Student: The target is a bacterial MerR family transcriptional regulator.

Target sequence: MREFETTSLSAQIVDENMEFTLVELSRVSGASEEEITLWVAEGALEPKGAAPQEWRFSGASLRRVRTACRLTRDLQINAPGIALALDLLDEIEALRKRAGRQHDH

Starting binder sequence: HNAAIRRLREAIESGDVERVRRAQRELIRIAGEYSERARRLVEAVFRRVSPEELVELARRAAQ

Predicted structure:
């Protein structure tokens, strides 16, 4: 139990490697469990686990769900389109990051 | 898993602007197979990031 305090604090504060269950991800994101389940089925999210009750989502999934909610709400894009859009936006952002966005002198 | 996105990435890294443009059209077509709204979103993204800009970003990333 001693190590739980250090590891738990690091997971909560430092990065997106926190793990969420389906219910937890739904609560923190505002998306319904049904929407999240549909997005997993379409490949927009890739949790660990074989069944919905065993799914574990990363903190990166939280960011993806929030974007998916925005796209669904604003544009009414279906789940396959959401999955493509998320992957495309991630690719562009990764490229910009690697190109060195240090344009400030 | 997404072969079309992989083709876009490879085209960008190749520096061939026409290859990038072709990969963008393929992604727009695939998005349209999902829905017209998905097509419009992908088109809007590529309107903001031209093939020439994508190639230039890749050049800067490689130093």
């Amino acid at each position: 139990m001693r190590e739980f305090e250090t590891t738990s604090l690091s997971a909560q504060i430092v990065d997106e490697n926190m793990e969420f269950t389906l219910v937890e991800l739904s609560r923190v994101s505002g998306a319904s469990e049904e929407e999240i389940t549909l997005w997993v089925a379409e490949g927009a999210l890739e949790p660990k686990g074989a069944a919905p009750q065993e799914w574990r989502f990363s903190g990166a999934s939280l960011r993806r769900v929030r974007t998916a909610c925005r796209l669904t709400r604003d544009l009414q894009i279906n789940a396959p389109g959401i999955a493509l859009a998320l992957d495309l936006l991630d690719e562009i952002e990764a490229l910009r990051k690697r190109a060195g966005r240090q344009h400030d002198h | 898993h997404n072969a079309a996105i992989r083709r876009l990435r490879e085209a960008i890294e190749s520096g061939d602007v026409e290859r990038v443009r072709r990969a963008q059209r393929e992604l727009i077509r695939i998005a349209g197979e999902y829905s017209e709204r998905a097509r419009r979103l992908v088109e809007a993204v590529f309107r903001r990031v031209s093939p020439e800009e994508l190639v230039e970003l890749a050049r800067r990333a490689a130093q």

All structures and outcomes here come from computation rather than experiment.

Does L8I weaken or strengthen the binder's grip?

Tutor: Neither, the predicted grip is essentially unchanged. Binder Leu8, in helix 1, only grazes target Leu88, and isoleucine makes no lasting contact, so there seems little to lose. Binder Leu27 gains packing on target Leu84, but the starting sequence remains the working design.

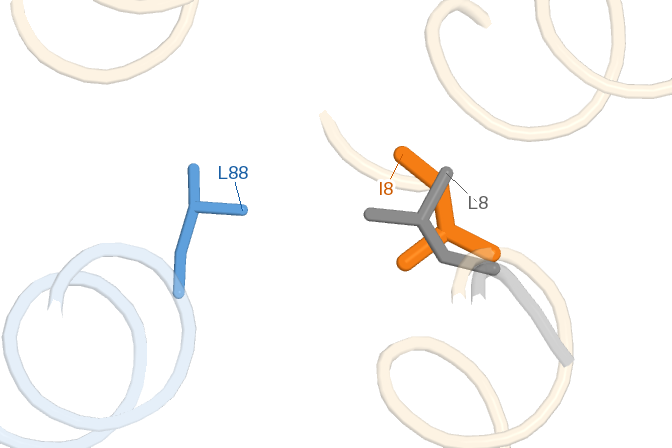
L8I beside target Leu88, with the old side chain gray, the new one orange and the target blue. Only one of the repeated predictions is pictured each time, with dashes for its possible hydrogen bonds; the description keeps to bonds found in a majority of the models.

Student: Tighter or looser binding after I5N, R37M and A61K together?

Tutor: Looser, by prediction. Binder Ile5 lies against target Leu84, Asp87 and Leu88, binder Arg37 hydrogen-bonds to target Gln76, and binder Ala61 meets target Arg98 and Ala99. The variant cannot be placed reliably. Polar asparagine may suit those leucines poorly, and methionine cannot replace arginine's hydrogen bond, but no mutation can be blamed alone.

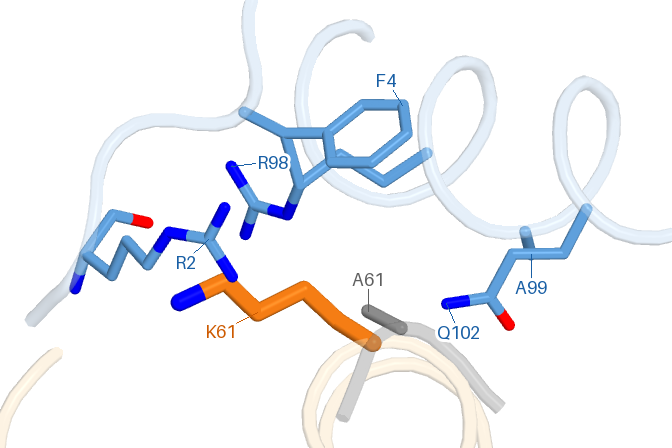
A61K with nearby target residues, including Arg98, Ala99 and Gln102.

Student: Should L27A go into affinity maturation?

Tutor: No, it is predicted to undermine binding. Binder Leu27, in helix 2, only brushes target Leu84 and Leu88, and the variant's position is uncertain, so contacts explain little. Perhaps leucine's bulk supports the binder's own fold.

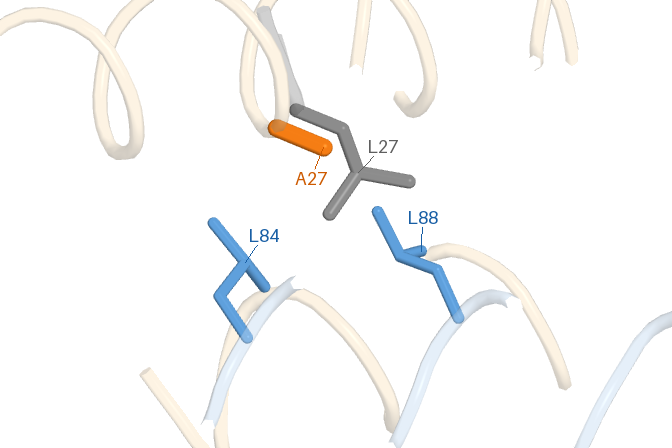
L27A near target Leu84 and Leu88.

Student: Does R9Y weaken or strengthen the grip?

Tutor: It weakens the predicted grip greatly. Binder Arg9, in helix 1, rests against target Glu91 and forms a salt bridge with it. Tyrosine gives no dependable bound structure, and losing the positive charge is a likely cause.

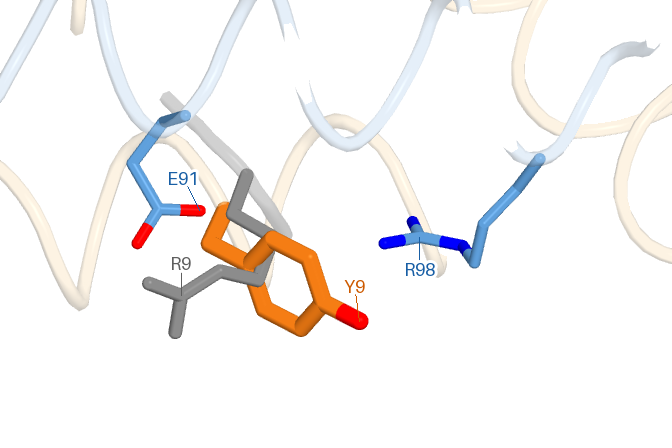
R9Y with target Glu91 and Arg98.

Student: Tighter or looser after I5K, R37Q and A61Q?

Tutor: Looser in the model, with no clear binding geometry. Lysine puts a charge where binder Ile5 meets target Leu84 and Leu88, which may be costly despite target Asp87 nearby. The other mutations alter the partners of target Gln76, Arg98 and Ala99, so this trial isolates no cause.

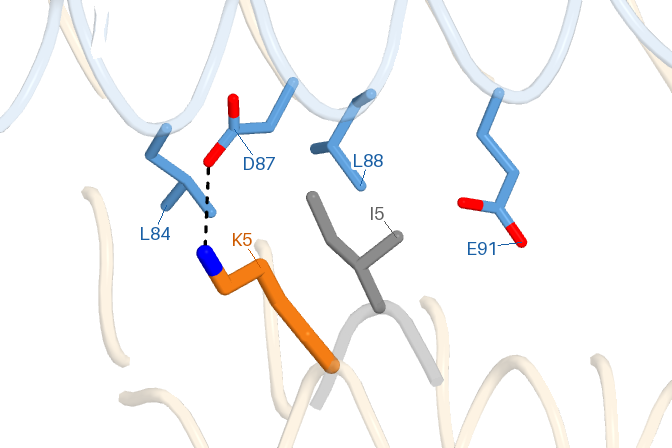
I5K among target Leu84, Asp87, Leu88 and Glu91.

Student: Should V49L, R60H and A61T be carried forward?

Tutor: No, they are expected to reduce binding. Binder Val49, in a loop, skims target Arg96. In helix 4, binder Arg60 and Ala61 lie against target Ala99. The new contacts are uncertain, though threonine and histidine generally favor helices less than the residues they replace.

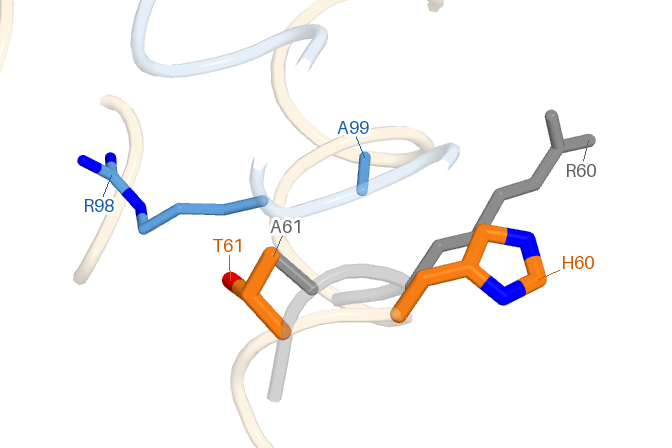
A61T and R60H beside target Arg98 and Ala99.

Student: What do R9E, F46Y and A58T do to the grip?

Tutor: They weaken it sharply in the prediction, leaving no trustworthy pose. Glutamate replaces binder Arg9's salt bridge with a charge that probably repels target Glu91. That fits R9Y, but adding a hydroxyl to binder Phe46, against target Leu88, or enlarging binder Ala58, near target Leu95, could also contribute.

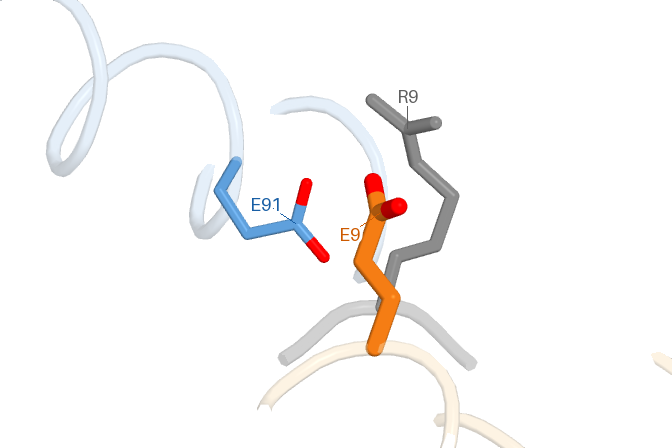
R9E beside target Glu91.

Student: Tighter or looser after A31V?

Tutor: Looser, as computed. Binder Ala31, in helix 2, hardly reaches target Leu84, and the valine variant has no reliable placement. A side chain branched close to the backbone may crowd this spot or destabilize the helix.

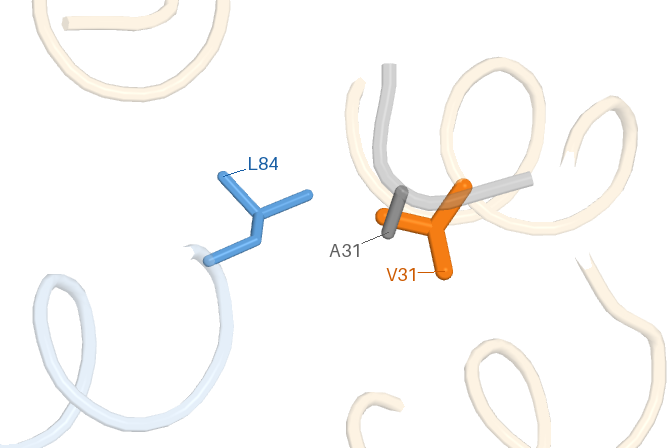
A31V near target Leu84.

Student: Should Y34L go into affinity maturation?

Tutor: Yes, it is predicted to boost binding, and it joins the working design. Like the tyrosine, binder Leu34 in helix 2 covers target Pro80, Gly81 and Leu84 and makes a backbone hydrogen bond to target Asn78. Binder Leu27 also settles against target Leu84, but that happens with L8I without benefit. The smaller leucine may simply fit this patch more comfortably.

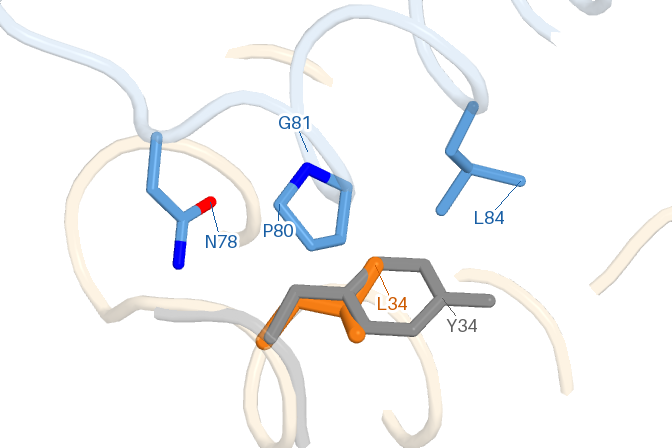
Y34L with target Asn78, Pro80, Gly81 and Leu84.

Student: Does I5L weaken or strengthen that design's grip?

Tutor: It weakens the modelled grip. Leucine still meets target Leu84, Asp87 and Leu88. Binder His1 gains a hydrogen bond to target Asp87 and binder Leu41 reaches target Ala85, while binder Leu34 loses target Gly81. These shifts do not clearly explain the loss, so isoleucine's particular shape may matter.

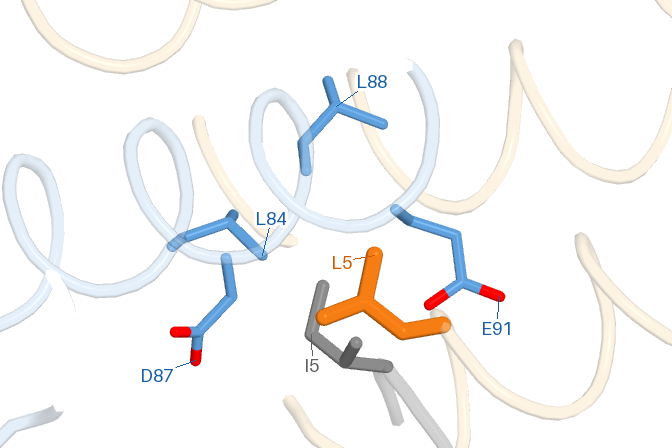
I5L among target Leu84, Asp87, Leu88 and Glu91.

Student: Tighter or looser after L57V?

Tutor: Predicted binding is looser. Binder Leu57, in helix 4, nestles against target Leu95 and Ala99. Where the variant sits is unclear, but valine may be too short to cover that nonpolar surface.

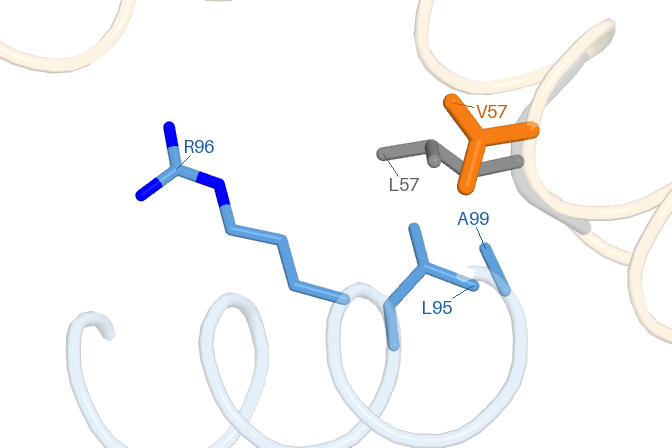
L57V with target Leu95, Arg96 and Ala99.

Student: Are R37V, E53Q and A61W worth carrying forward?

Tutor: No, computed binding is far poorer, with no convincing complex. In the working design, binder Arg37 touches target Gln76 and hydrogen-bonds to the backbone of target Leu75, while binder Glu53 has no steady partner. Valine's side chain cannot make that bond, and tryptophan may be too large for binder Ala61's place against target Arg98 and Ala99. Their effects cannot be separated here.

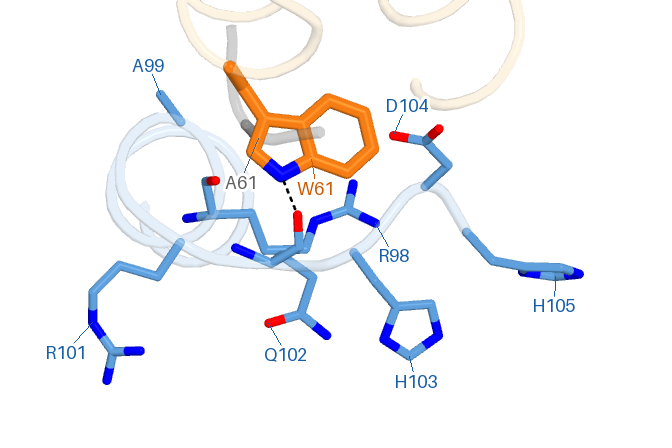
A61W with target Arg98, Ala99 and the stretch from Arg101 to His105.

Student: Do I12Y, L41Y and A58G weaken or strengthen the grip?

Tutor: They strengthen the predicted grip greatly, and all enter the working design. Binder Tyr12, in helix 1, keeps isoleucine's contact with target Leu95 and adds a hydrogen bond to target Glu91. Binder Tyr41, in helix 3, retains target Leu71, Leu75 and Ile77 and extends to Ala85 and Leu89, suggesting that its ring fills a hydrophobic pocket better. Binder Gly58, like alanine, only grazes target Leu95.

Elsewhere, binder Ile5 reaches target Glu91, binder Ser35 hydrogen-bonds to target Asn78, and binder Glu53 forms a salt bridge with target Arg96, while binder Leu27 eases off target Leu84. The tyrosines are plausible contributors, but the credit belongs to the set.

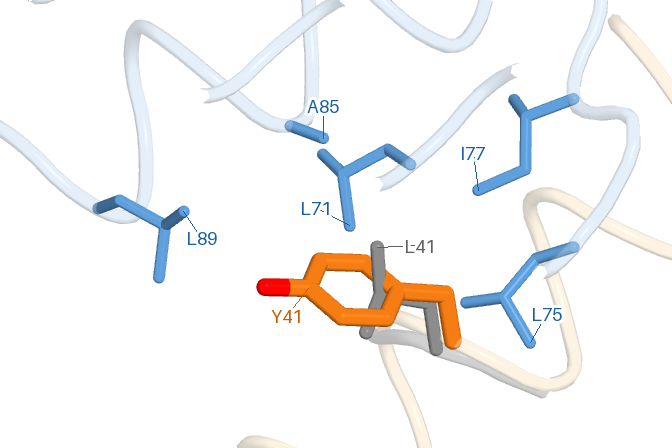
L41Y among target Leu71, Leu75, Ile77, Ala85 and Leu89.

Student: Tighter or looser after R37E?

Tutor: Tighter, by prediction, so the working design takes it. Binder Glu37, in helix 3, keeps arginine's packing against target Gln76 and Ile77 but gives up the hydrogen bond to the backbone of target Leu75. The contacts do not explain the gain. One possibility is that a negative charge near the start of the helix stabilizes it.

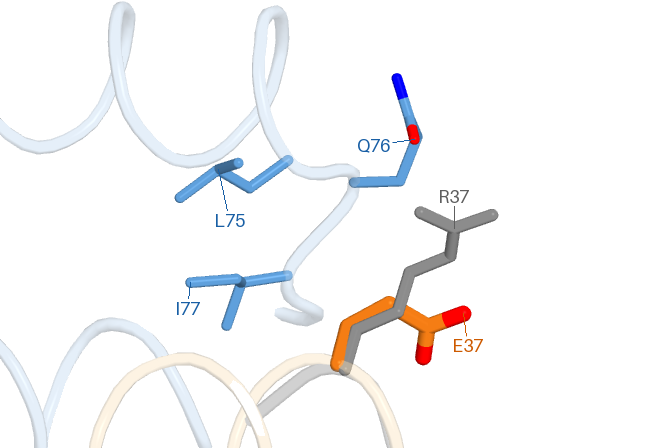
R37E beside target Leu75, Gln76 and Ile77.

Student: Should L8Y, Y12T and R60L go into affinity maturation?

Tutor: No, they are predicted to undermine binding severely. Binder Thr12 still touches target Leu95 but loses the hydrogen bond to target Glu91. Binder Leu60 keeps arginine's contact with target Ala99, and binder Tyr8 now lies against target Leu88 and Glu91. Binder Ile5 also gains target Leu88, and binder Glu13 forms a salt bridge with target Arg98. Added contacts thus guarantee nothing. Losing binder Tyr12 may matter, though this trial does not isolate it.

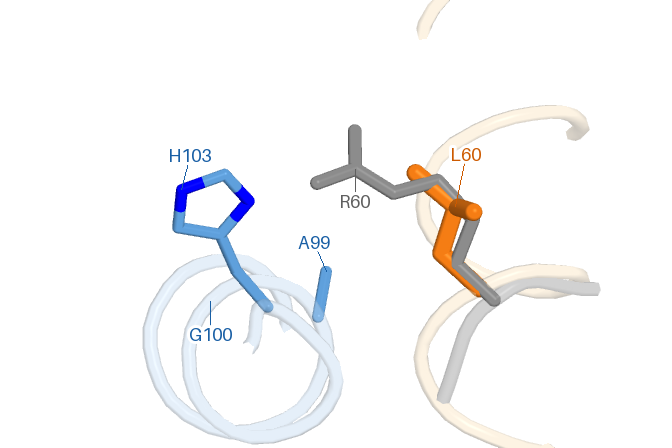
R60L near target Ala99, Gly100 and His103.

Student: Does Y41F weaken or strengthen the grip?

Tutor: Neither, the computed grip is about the same. Phenylalanine meets target Leu71, Leu75, Ile77, Ala85 and Leu89 just as tyrosine does, suggesting that the ring does the work and the hydroxyl is dispensable. The working design keeps Tyr41.

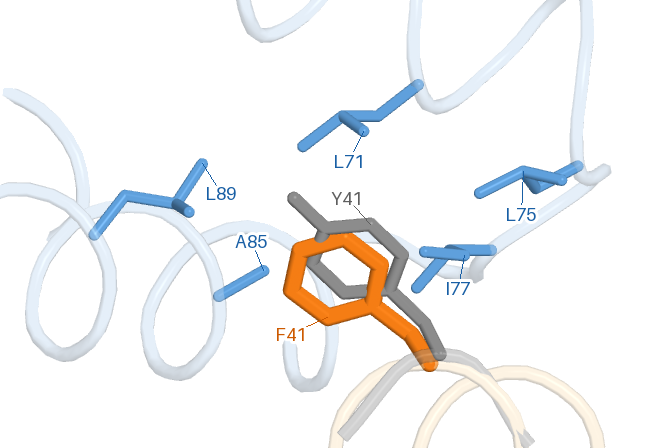
Y41F among target Leu71, Leu75, Ile77, Ala85 and Leu89.

Student: Tighter or looser after L27Y?

Tutor: Neither, really, in the prediction. Where leucine only brushes target Leu84 and Leu88, binder Tyr27 presses against both and hydrogen-bonds to the Leu84 backbone. Binder Asn2 gains a hydrogen bond to target Asp87, and binder Ile5 and Tyr12 gain packing on target Leu88 and Glu91, respectively. However, binder His1 loses target Ala83 and Leu84 and its hydrogen bond to Asp87. Gains and losses may cancel, and the working design keeps Leu27.

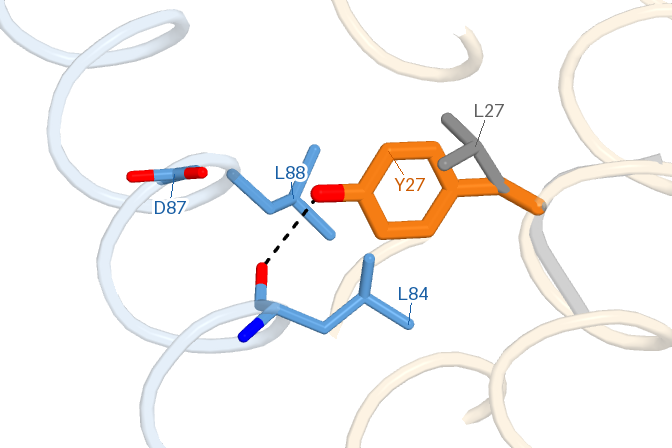
L27Y with target Leu84, Asp87 and Leu88.

Student: Which design comes out best overall?

Tutor: The working design carrying I12Y, Y34L, R37E, L41Y and A58G, which is predicted to bind far better than the start, with a confidently modelled interface.

Final binder sequence: HNAAIRRLREAYESGDVERVRRAQRELIRIAGELSEEARRYVEAVFRRVSPEELVELGRRAAQ

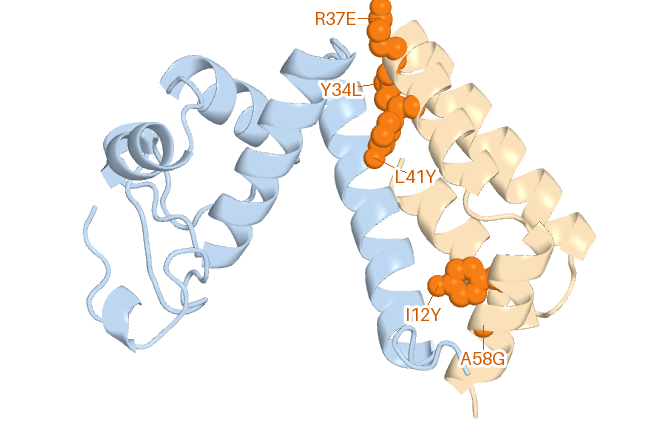
The whole final complex, with the target pale blue, the binder pale orange and side chains that differ from the start as orange spheres.

Student: What does this target want from a binder?

Tutor: The predictions favor well-fitted nonpolar side chains along its leucine-rich surface. That means an aromatic ring at binder position 41 for the pocket around target Leu75 and Leu89, binder Ile5 and Leu34 against target Leu84, and binder Leu57 against target Leu95. Binder Val42, Val45 and Phe46 cover target Leu88, though none is varied alone.

Around these, they favor binder Arg9 and Tyr12 as polar partners for target Glu91, with the clearer evidence for the arginine, and glutamate over arginine at binder position 37. Binder Ser35 and Glu53 add modelled links to target Asn78 and Arg96.

On the binder, the predictions argue against removing the positive charge at position 9, shortening Leu27 or Leu57, putting valine at 31, or exchanging Ile5 even for leucine. Keeping Ala61 small also looks prudent, although every larger replacement comes with other mutations.